# A nanobody on a helix-turn-helix regulator: how changes across the interface shift predicted binding

## The starting design and how it sits

The target is a DNA-binding transcriptional regulator from Clostridiaceae, a member of the XRE family with a helix-turn-helix domain. The binder is a nanobody of 118 residues. The effects described here, like the structures, are computed from modelled interfaces; none has been measured at the bench. Residues are numbered sequentially along each chain as shown, not by an antibody scheme.

Target sequence: MTIVAKNENLRAARLRSGMSIRMLSKTAGLSTATVSKIENKKSMPNPSTAKKICEALNSDFDNLFEITESGKGV

Starting binder sequence: QVQLVQSGGGLVQAGGSLRLSCAASVRGFSIILMGWYRQAPGKQRELVADIFSDGSKNYADSGKGRFTISRDNAKNTVYLQMNRLKPEDTAVYYCHAVLIGPGLEQAWGQGTQVTVSS

The predicted pose of the binder on its target:
């Protein structure tokens, strides 16, 4: 079971919240590298990381992420 | 570029309903997110609801259960159905869109007044 970002939705939610990647990282309590990699589908968040991003962006999980059974390579 | 044209709004008694519409004029852009914000006098602009191009929706707590956002992709139009309106819902409502074209852009509608009398 793998969590995958909806990258266009994530970018849109960040932009409508007025946040740079740095601001989102600070608000979510994550490194900028972590946020950048997730937004660009270069890293898959664990559930805690995905929750932090959703809370920082005031968005439901299904707005920003989806769950896949097999994971499509990283 | 993109123009957002709002319609709807007006004066309504508490308990009433209004439907807001916002039509986007788009060329060369994909609209990823459309939504509604509101601003009461002396307060900050706040999110009311938004809807992504994949149909997933997000509602602020203030209108949850009373407001419904929907989107007509063929018309590039977003709607906000507001039921059981309260005086606290009085504000200027702004349509908002996030778009992908040459870059990532935002657009705002002109605003429409909603006034809920007791």
């Amino acid at each position: 079971m793998t969590i995958v970002a909806k990258n266009e939705n994530l970018r849109a939610a960040r932009l409508r919240s007025g946040m740079s990647i740095r601001m989102l990282s600070k608000t979510a309590g994550l490194s900028t590298a972590t946020v950048s990699k997730i937004e660009n589908k270069k890293s898959m968040p664990n559930p805690s990381t995905a929750k932090k991003i959703c809370e920082a962006l005031n968005s439901d999980f299904d707005n920003l992420f989806e769950i896949t059974e097999s994971g499509k390579g990283v | 570029q993109v123009q957002l044209v709002q319609s709807g709004g007006g004066l309504v008694q508490a308990g009433g309903s209004l439907r807001l519409s916002c039509a986007a004029s788009v060329r060369g852009f994909s609209i990823i997110l459309m939504g509604w914000y509101r601003q009461a006098p002396g307060k900050q602009r706040e999110l009311v609801a938004d809807i992504f191009s994949d149909g997933s929706k997000n509602y602020a707590d203030s209108g949850k259960g009373r407001f419904t956002i929907s989107r007509d992709n063929a018309k590039n139009t977003v709607y906000l159905q507001m039921n059981r309106l309260k005086p606290e819902d009085t504000a200027v409502y702004y349509c908002h869109a996030v778009l992908i074209g040459p870059g990532l852009e935002q657009a705002w509608g002109q605003g429409t007044q909603v006034t809920v009398s007791s």

The starting design meets the target with all three CDRs. In CDR1, I32 rests against target residues E8 and A12, and L33 against A12 and R16. In CDR2, D50 forms a salt bridge with target R16 and D54 another with target K6, while F52 lies over target N9 and N63. S56 hydrogen-bonds to N63, and binder N58 to the backbone of the target's own N58. CDR3 covers the helical side: H96 touches R16, V98 touches A12, I100 touches E8, and L104 sits on R11 and L15.

## The rim of CDR1 and CDR2, and the end of CDR3

The first step makes three changes, S30R in CDR1, S56T in CDR2 and L104F in CDR3. Adding S30R/S56T/L104F to the binder should make binding tighter. S30 has no steady partner on the target, whereas R30 forms a salt bridge with E8, a natural pairing of opposite charges. T56 keeps the hydrogen bond to N63 and also touches D62. F104 stays on R11 and L15, as the leucine did. The three arrive together, so the gain cannot be divided among them. All three carry forward into the best design so far.

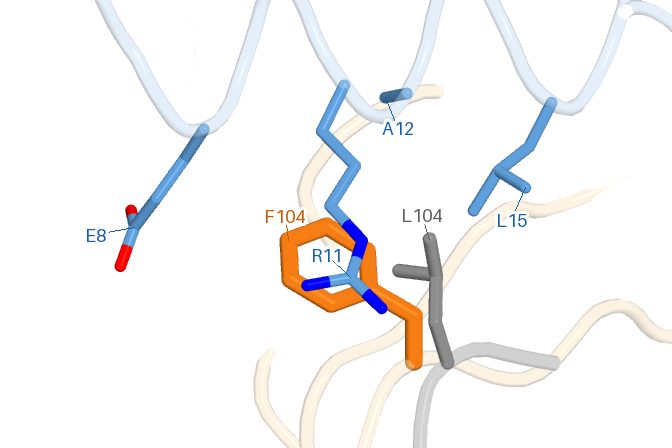
The L104F change in CDR3, with the old side chain in gray, the new one in orange and target residues E8, R11, A12 and L15 in blue. These views use one predicted model apiece and draw its polar contacts as dashes; some don't hold up in repeat predictions, and the text doesn't count them.

The second step combines H96K and F104M, both in CDR3. For H96K/F104M, predicted binding to the target is far lower. H96 rests on R16; K96 instead hydrogen-bonds to that residue's backbone. F104 sits on R11 and L15, but M104 has no steady contact. Elsewhere, D54 loses its salt bridge with K6 and T56 its contacts with D62 and N63, although V98 gains contact with L15 and R16. Placing a lysine beside the like-charged R16 may contribute, but the pair is not separated. The best design so far stays as it was.

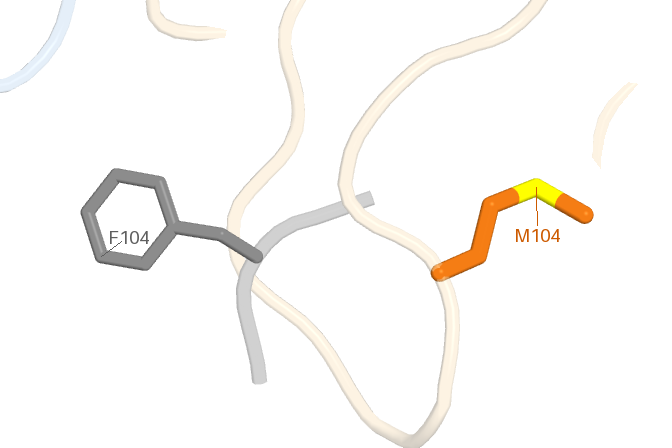
The F104M change, with the old binder laid onto the new pose; no target residue is close enough to be drawn.

The third step pairs L33Y in CDR1 with N58R in CDR2. Introducing L33Y/N58R into the binder lowers its predicted affinity for the target by a wide margin. Before the change, L33 lies against A12 and R16, and N58 bonds to the backbone of target N58. Afterwards the model offers no reliable placement, so the new contacts cannot be read and the cause stays open between the two. Neither change is kept.

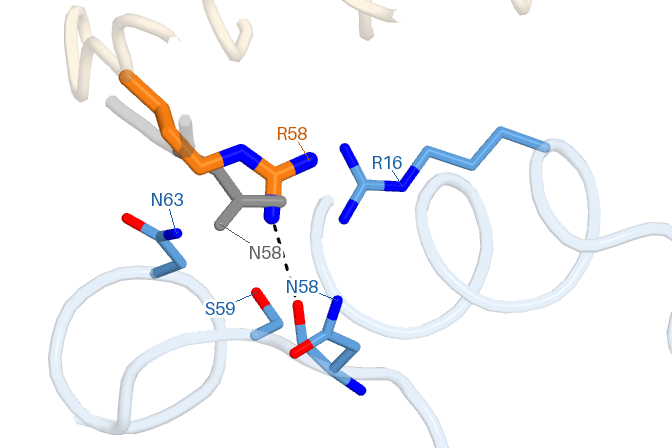
The N58R change in CDR2, with target residues R16, N58, S59 and N63.

## The middle of CDR3 and its neighbours

The fourth step makes H96G and V98I together. Adding H96G/V98I to the binder should make binding tighter. G96 gives up the histidine's contact with R16, and Q106 loses a hydrogen bond to the backbone of L15. In exchange, I98 reaches A12, L15 and R16, where V98 touches only A12. The larger hydrophobic side chain plausibly accounts for this broader contact, though the share owed to G96 is unknown. Both changes join the best design so far.

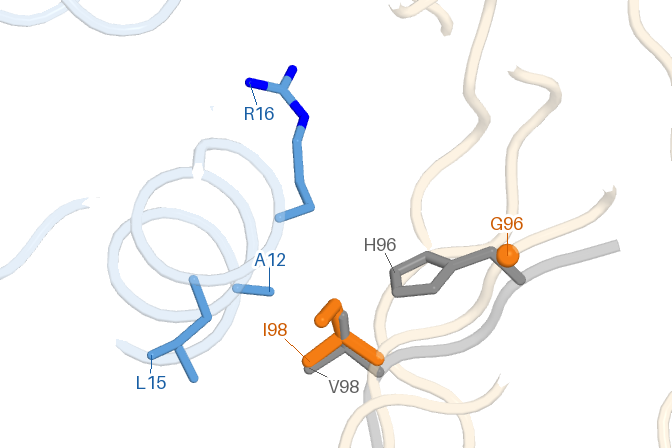
The V98I and H96G changes in CDR3, with target residues A12, L15 and R16.

The fifth step joins F52S and N58K in CDR2 with F104A in CDR3. For F52S/N58K/F104A, predicted binding to the target is far lower. F52 lies over N9 and N63, N58 holds the backbone of target N58, and F104 now covers E8, R11 and L15. The variant has no trustworthy modelled pose. Two aromatic side chains give way to much smaller ones, which probably costs contact area, but the contribution of each change is unresolved. The earlier design is retained.

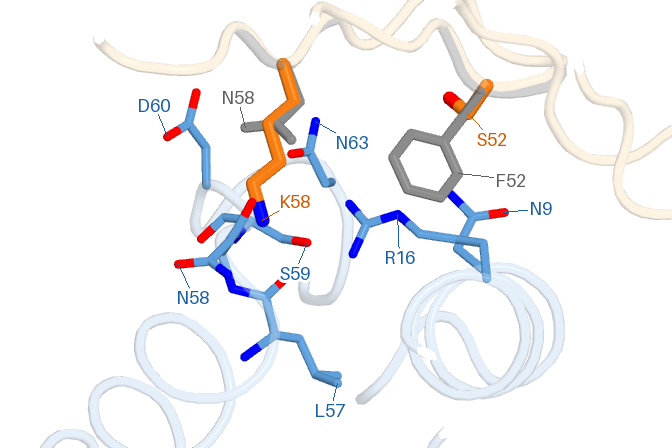
The N58K and F52S changes, laid onto the earlier design's pose, with target residues N9, R16, L57, N58, S59, D60 and N63.

The sixth step is a single change, I100K in CDR3. Introducing I100K into the binder raises its predicted affinity for the target. I100 rests on E8, while K100 only grazes it. Opposite charges could favor lysine near this glutamate, but the model shows no salt bridge, so the contacts do not really explain the gain. K100 carries forward.

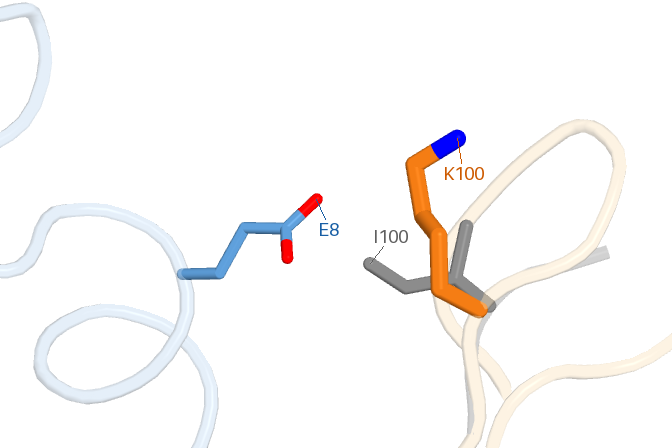
The I100K change in CDR3, with target residue E8.

## CDR2 against the target loop

The seventh step combines L33M, N58R and F104Y. Adding L33M/N58R/F104Y to the binder should make binding much weaker. M33 keeps A12 and R16 and adds A13. R58 hydrogen-bonds to S17, to S59 and to the backbones of A13 and L57. Y104, however, keeps only R11 of the phenylalanine's three partners, losing E8 and L15. The tyrosine's added polar group may suit the hydrophobic L15 poorly, but the trio hides which change matters most. None is adopted.

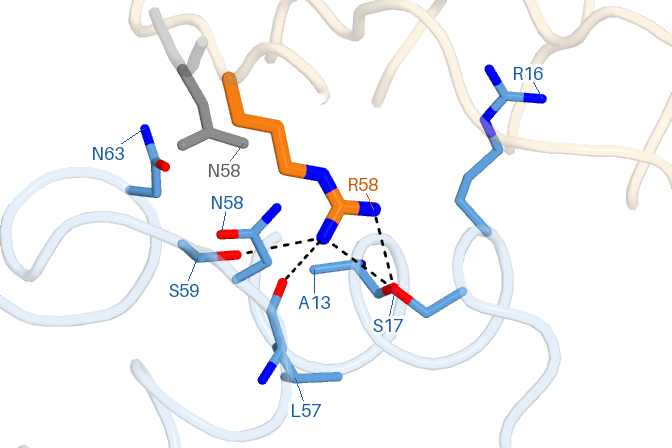
The N58R change, with target residues A13, R16, S17, L57, N58, S59 and N63.

The eighth step tests N58R alone. For N58R, predicted binding to the target is steady. R58 exchanges the bond to the backbone of target N58 for bonds to S59 and the backbone of L57, and also touches N63. Around it, D50 loses its salt bridge with R16 and I98 its contact with L15, while Y37, A97 and Q106 gain contacts with R16 or L15. These losses and gains appear to balance. Arginine is therefore tolerated here by itself, which shifts suspicion in the third and seventh steps towards its partners. With no clear gain, N58 stays.

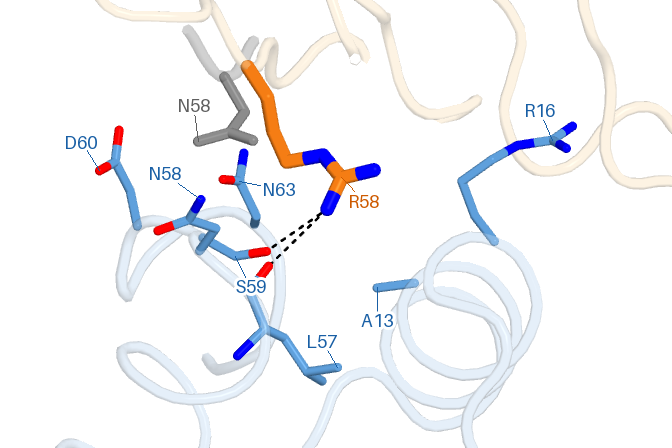
The N58R change, with target residues A13, R16, L57, N58, S59, D60 and N63.

## The centre of the interface: L33, D50, I32 and F52

The ninth step is L33F in CDR1. Introducing L33F into the binder sharply lowers its predicted affinity for the target. L33 fits against A12 and R16; for F33 the model finds no dependable placement. The bulkier aromatic ring may be too large for this spot, which would also fit the poor result with L33Y. Leucine remains.

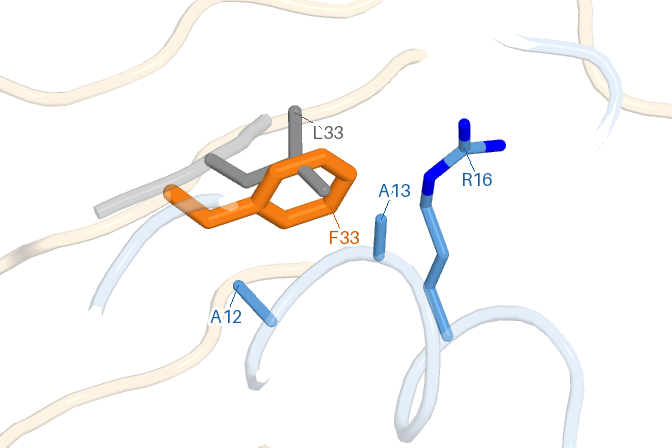
The L33F change in CDR1, with target residues A12, A13 and R16.

The tenth step is D50N in CDR2. Adding D50N to the binder should make binding much weaker. D50 forms a salt bridge with R16, and asparagine, being neutral, cannot. That loss of charge is the likely reason, although the variant's pose is uncertain and N58R kept its predicted affinity even without the modelled bridge. D50 is retained.

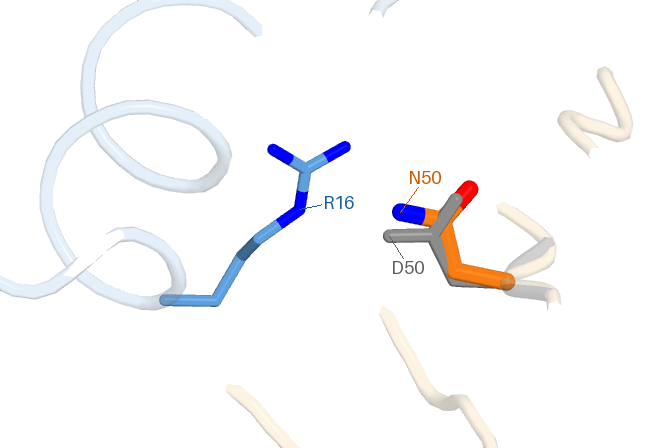
The D50N change, laid onto the earlier design's pose, with target residue R16.

The eleventh step pairs I32L in CDR1 with F52D in CDR2. For I32L/F52D, predicted binding to the target is far lower. I32 rests on E8 and A12, and F52 on N9 and N63; their replacements have no reliable modelled contacts. I32L is a mild swap, whereas F52D trades a large aromatic for a small charged group, so F52D is the likelier source of harm, though this is unproven. The best design so far is unchanged.

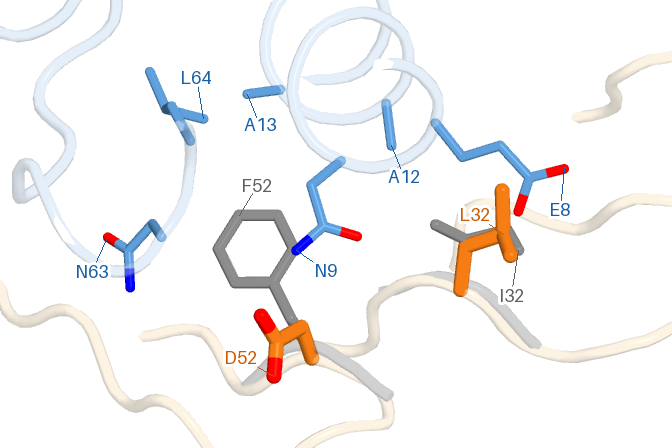
The F52D and I32L changes, laid onto the earlier design's pose, with target residues E8, N9, A12, A13, N63 and L64.

The twelfth step revisits both positions with I32T and F52L. Introducing I32T/F52L into the binder greatly lowers its predicted affinity for the target. Again the model settles on no clear pose. T32 is smaller and more polar than isoleucine, and L52 stays hydrophobic but loses the aromatic ring; either could matter. Both original residues stay.

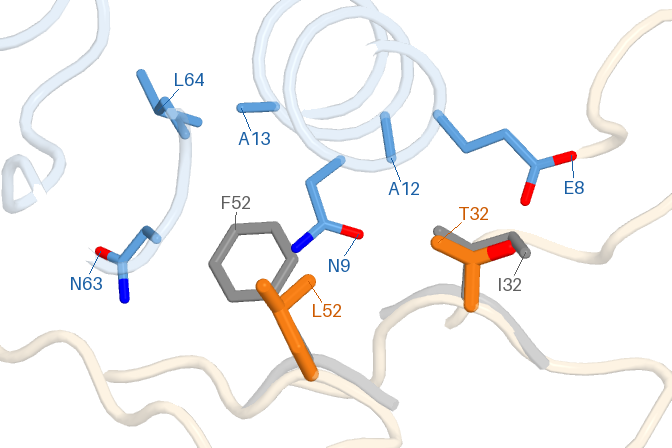
The F52L and I32T changes, laid onto the earlier design's pose, with target residues E8, N9, A12, A13, N63 and L64.

## CDR3 on the helix, and the charged edge of CDR2

The thirteenth step makes I98M, F104L and Q106L in CDR3. Adding I98M/F104L/Q106L to the binder should make binding much weaker. I98 covers A12, L15 and R16, F104 covers E8, R11 and L15, and Q106 has only slight contact with L15 and R16. No dependable pose shows what replaces them, so the contacts leave the result unexplained. The changes are dropped.

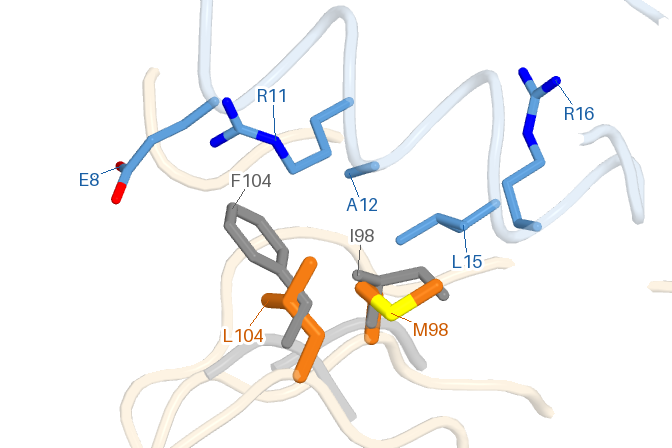
The I98M and F104L changes, with target residues E8, R11, A12, L15 and R16.

The fourteenth step combines L33E, D54I and N58D. For L33E/D54I/N58D, predicted binding to the target is far lower. E33 keeps R16 but loses A12. I54 touches K6 without the salt bridge and hydrogen bond that D54 makes to K6 and N9. D58 gains a salt bridge with R16, yet sits near the like-charged D60. Losing the charge pairing with K6 is one plausible cost among several. The best design so far stands.

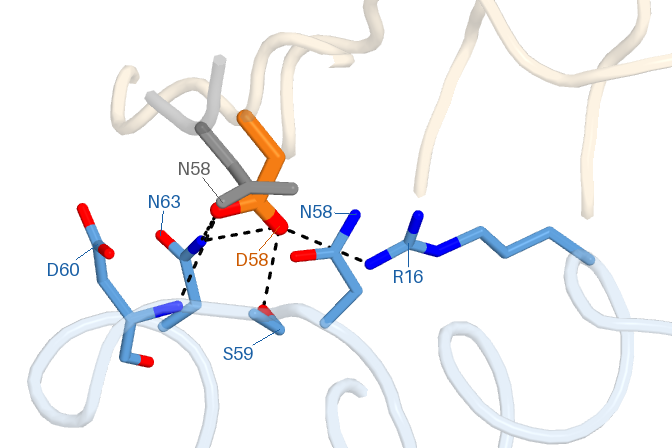
The N58D change, with target residues R16, N58, S59, D60 and N63.

The fifteenth step pairs F52S with I98F. Introducing F52S/I98F into the binder markedly lowers its predicted affinity for the target. The contacts of F52 with N9 and N63, and of I98 with A12, L15 and R16, have no readable successors. Serine is too small to replace the phenylalanine's surface, but F98 may be equally to blame. Neither is kept.

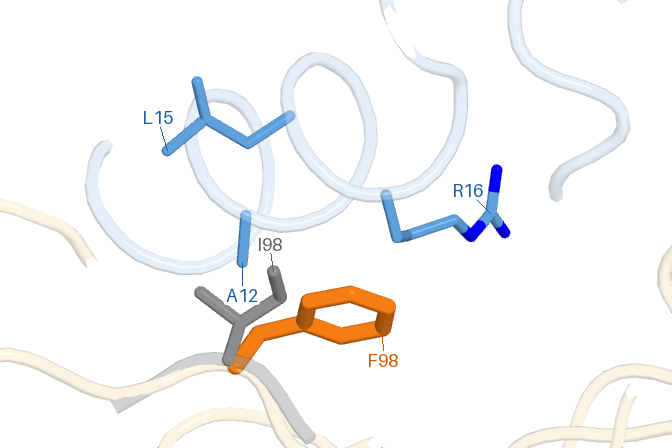
The I98F change, laid onto the earlier design's pose, with target residues A12, L15 and R16.

The sixteenth step joins R30K with F104L. Adding R30K/F104L to the binder should make binding weaker. K30 preserves the salt bridge with E8, whereas L104 has no steady contact where F104 covers E8, R11 and L15. The smaller, non-aromatic side chain is thus the readier explanation, though the pair is not separated. R30 and F104 remain.

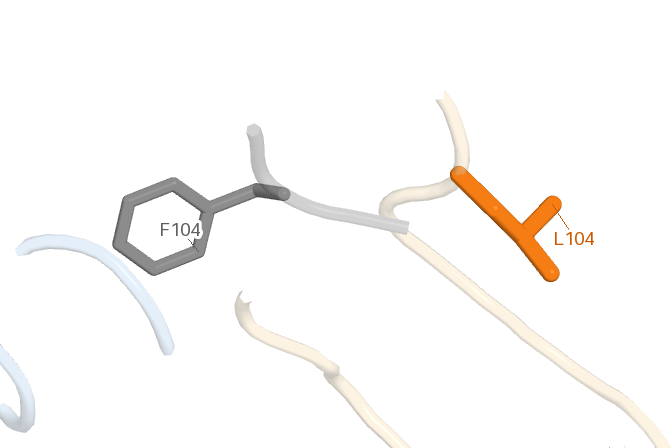
The F104L change, with the old binder laid onto the new pose; no target residue is close enough to be drawn.

## The resulting interface

The overall best is the design reached at the sixth step, carrying S30R, S56T, H96G, V98I, I100K and L104F. Its predicted affinity is far higher than that of the starting design.

Final binder sequence: QVQLVQSGGGLVQAGGSLRLSCAASVRGFRIILMGWYRQAPGKQRELVADIFSDGTKNYADSGKGRFTISRDNAKNTVYLQMNRLKPEDTAVYYCGAILKGPGFEQAWGQGTQVTVSS

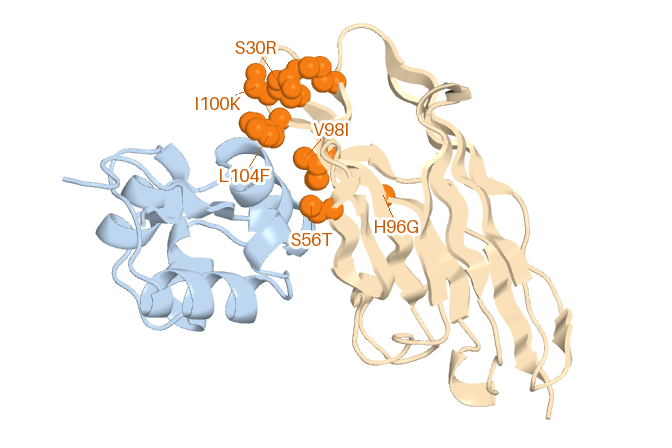
The whole final complex, with the target in pale blue, the binder in pale orange and the side chains that differ from the start as orange spheres.

## What this target wants from a binder

The predictions favor a hydrophobic centre held between charged contacts. Against A12 and R16, position 33 favors leucine: phenylalanine alone is strongly disfavored, and tyrosine, methionine and glutamate fare badly in combinations. Position 50 favors aspartate facing R16, since neutral asparagine alone is costly.

Other preferences are less certain because changes came together. Phenylalanine at 104, over E8, R11 and L15, outlasts every replacement tried, as does phenylalanine at 52, over N9 and N63. Isoleucine suits 98 and 32. A positive charge at 30 pairs well with E8, an aspartate at 54 with K6, and threonine at 56 fits beside D62 and N63. Lysine at 100 is favored on its own evidence, though its contacts do not say why. Position 58 is more forgiving, accepting arginine in place of asparagine.

What the predictions advise against is enlarging L33 with an aromatic ring, neutralizing D50, or shrinking the aromatic residues at 52 and 104.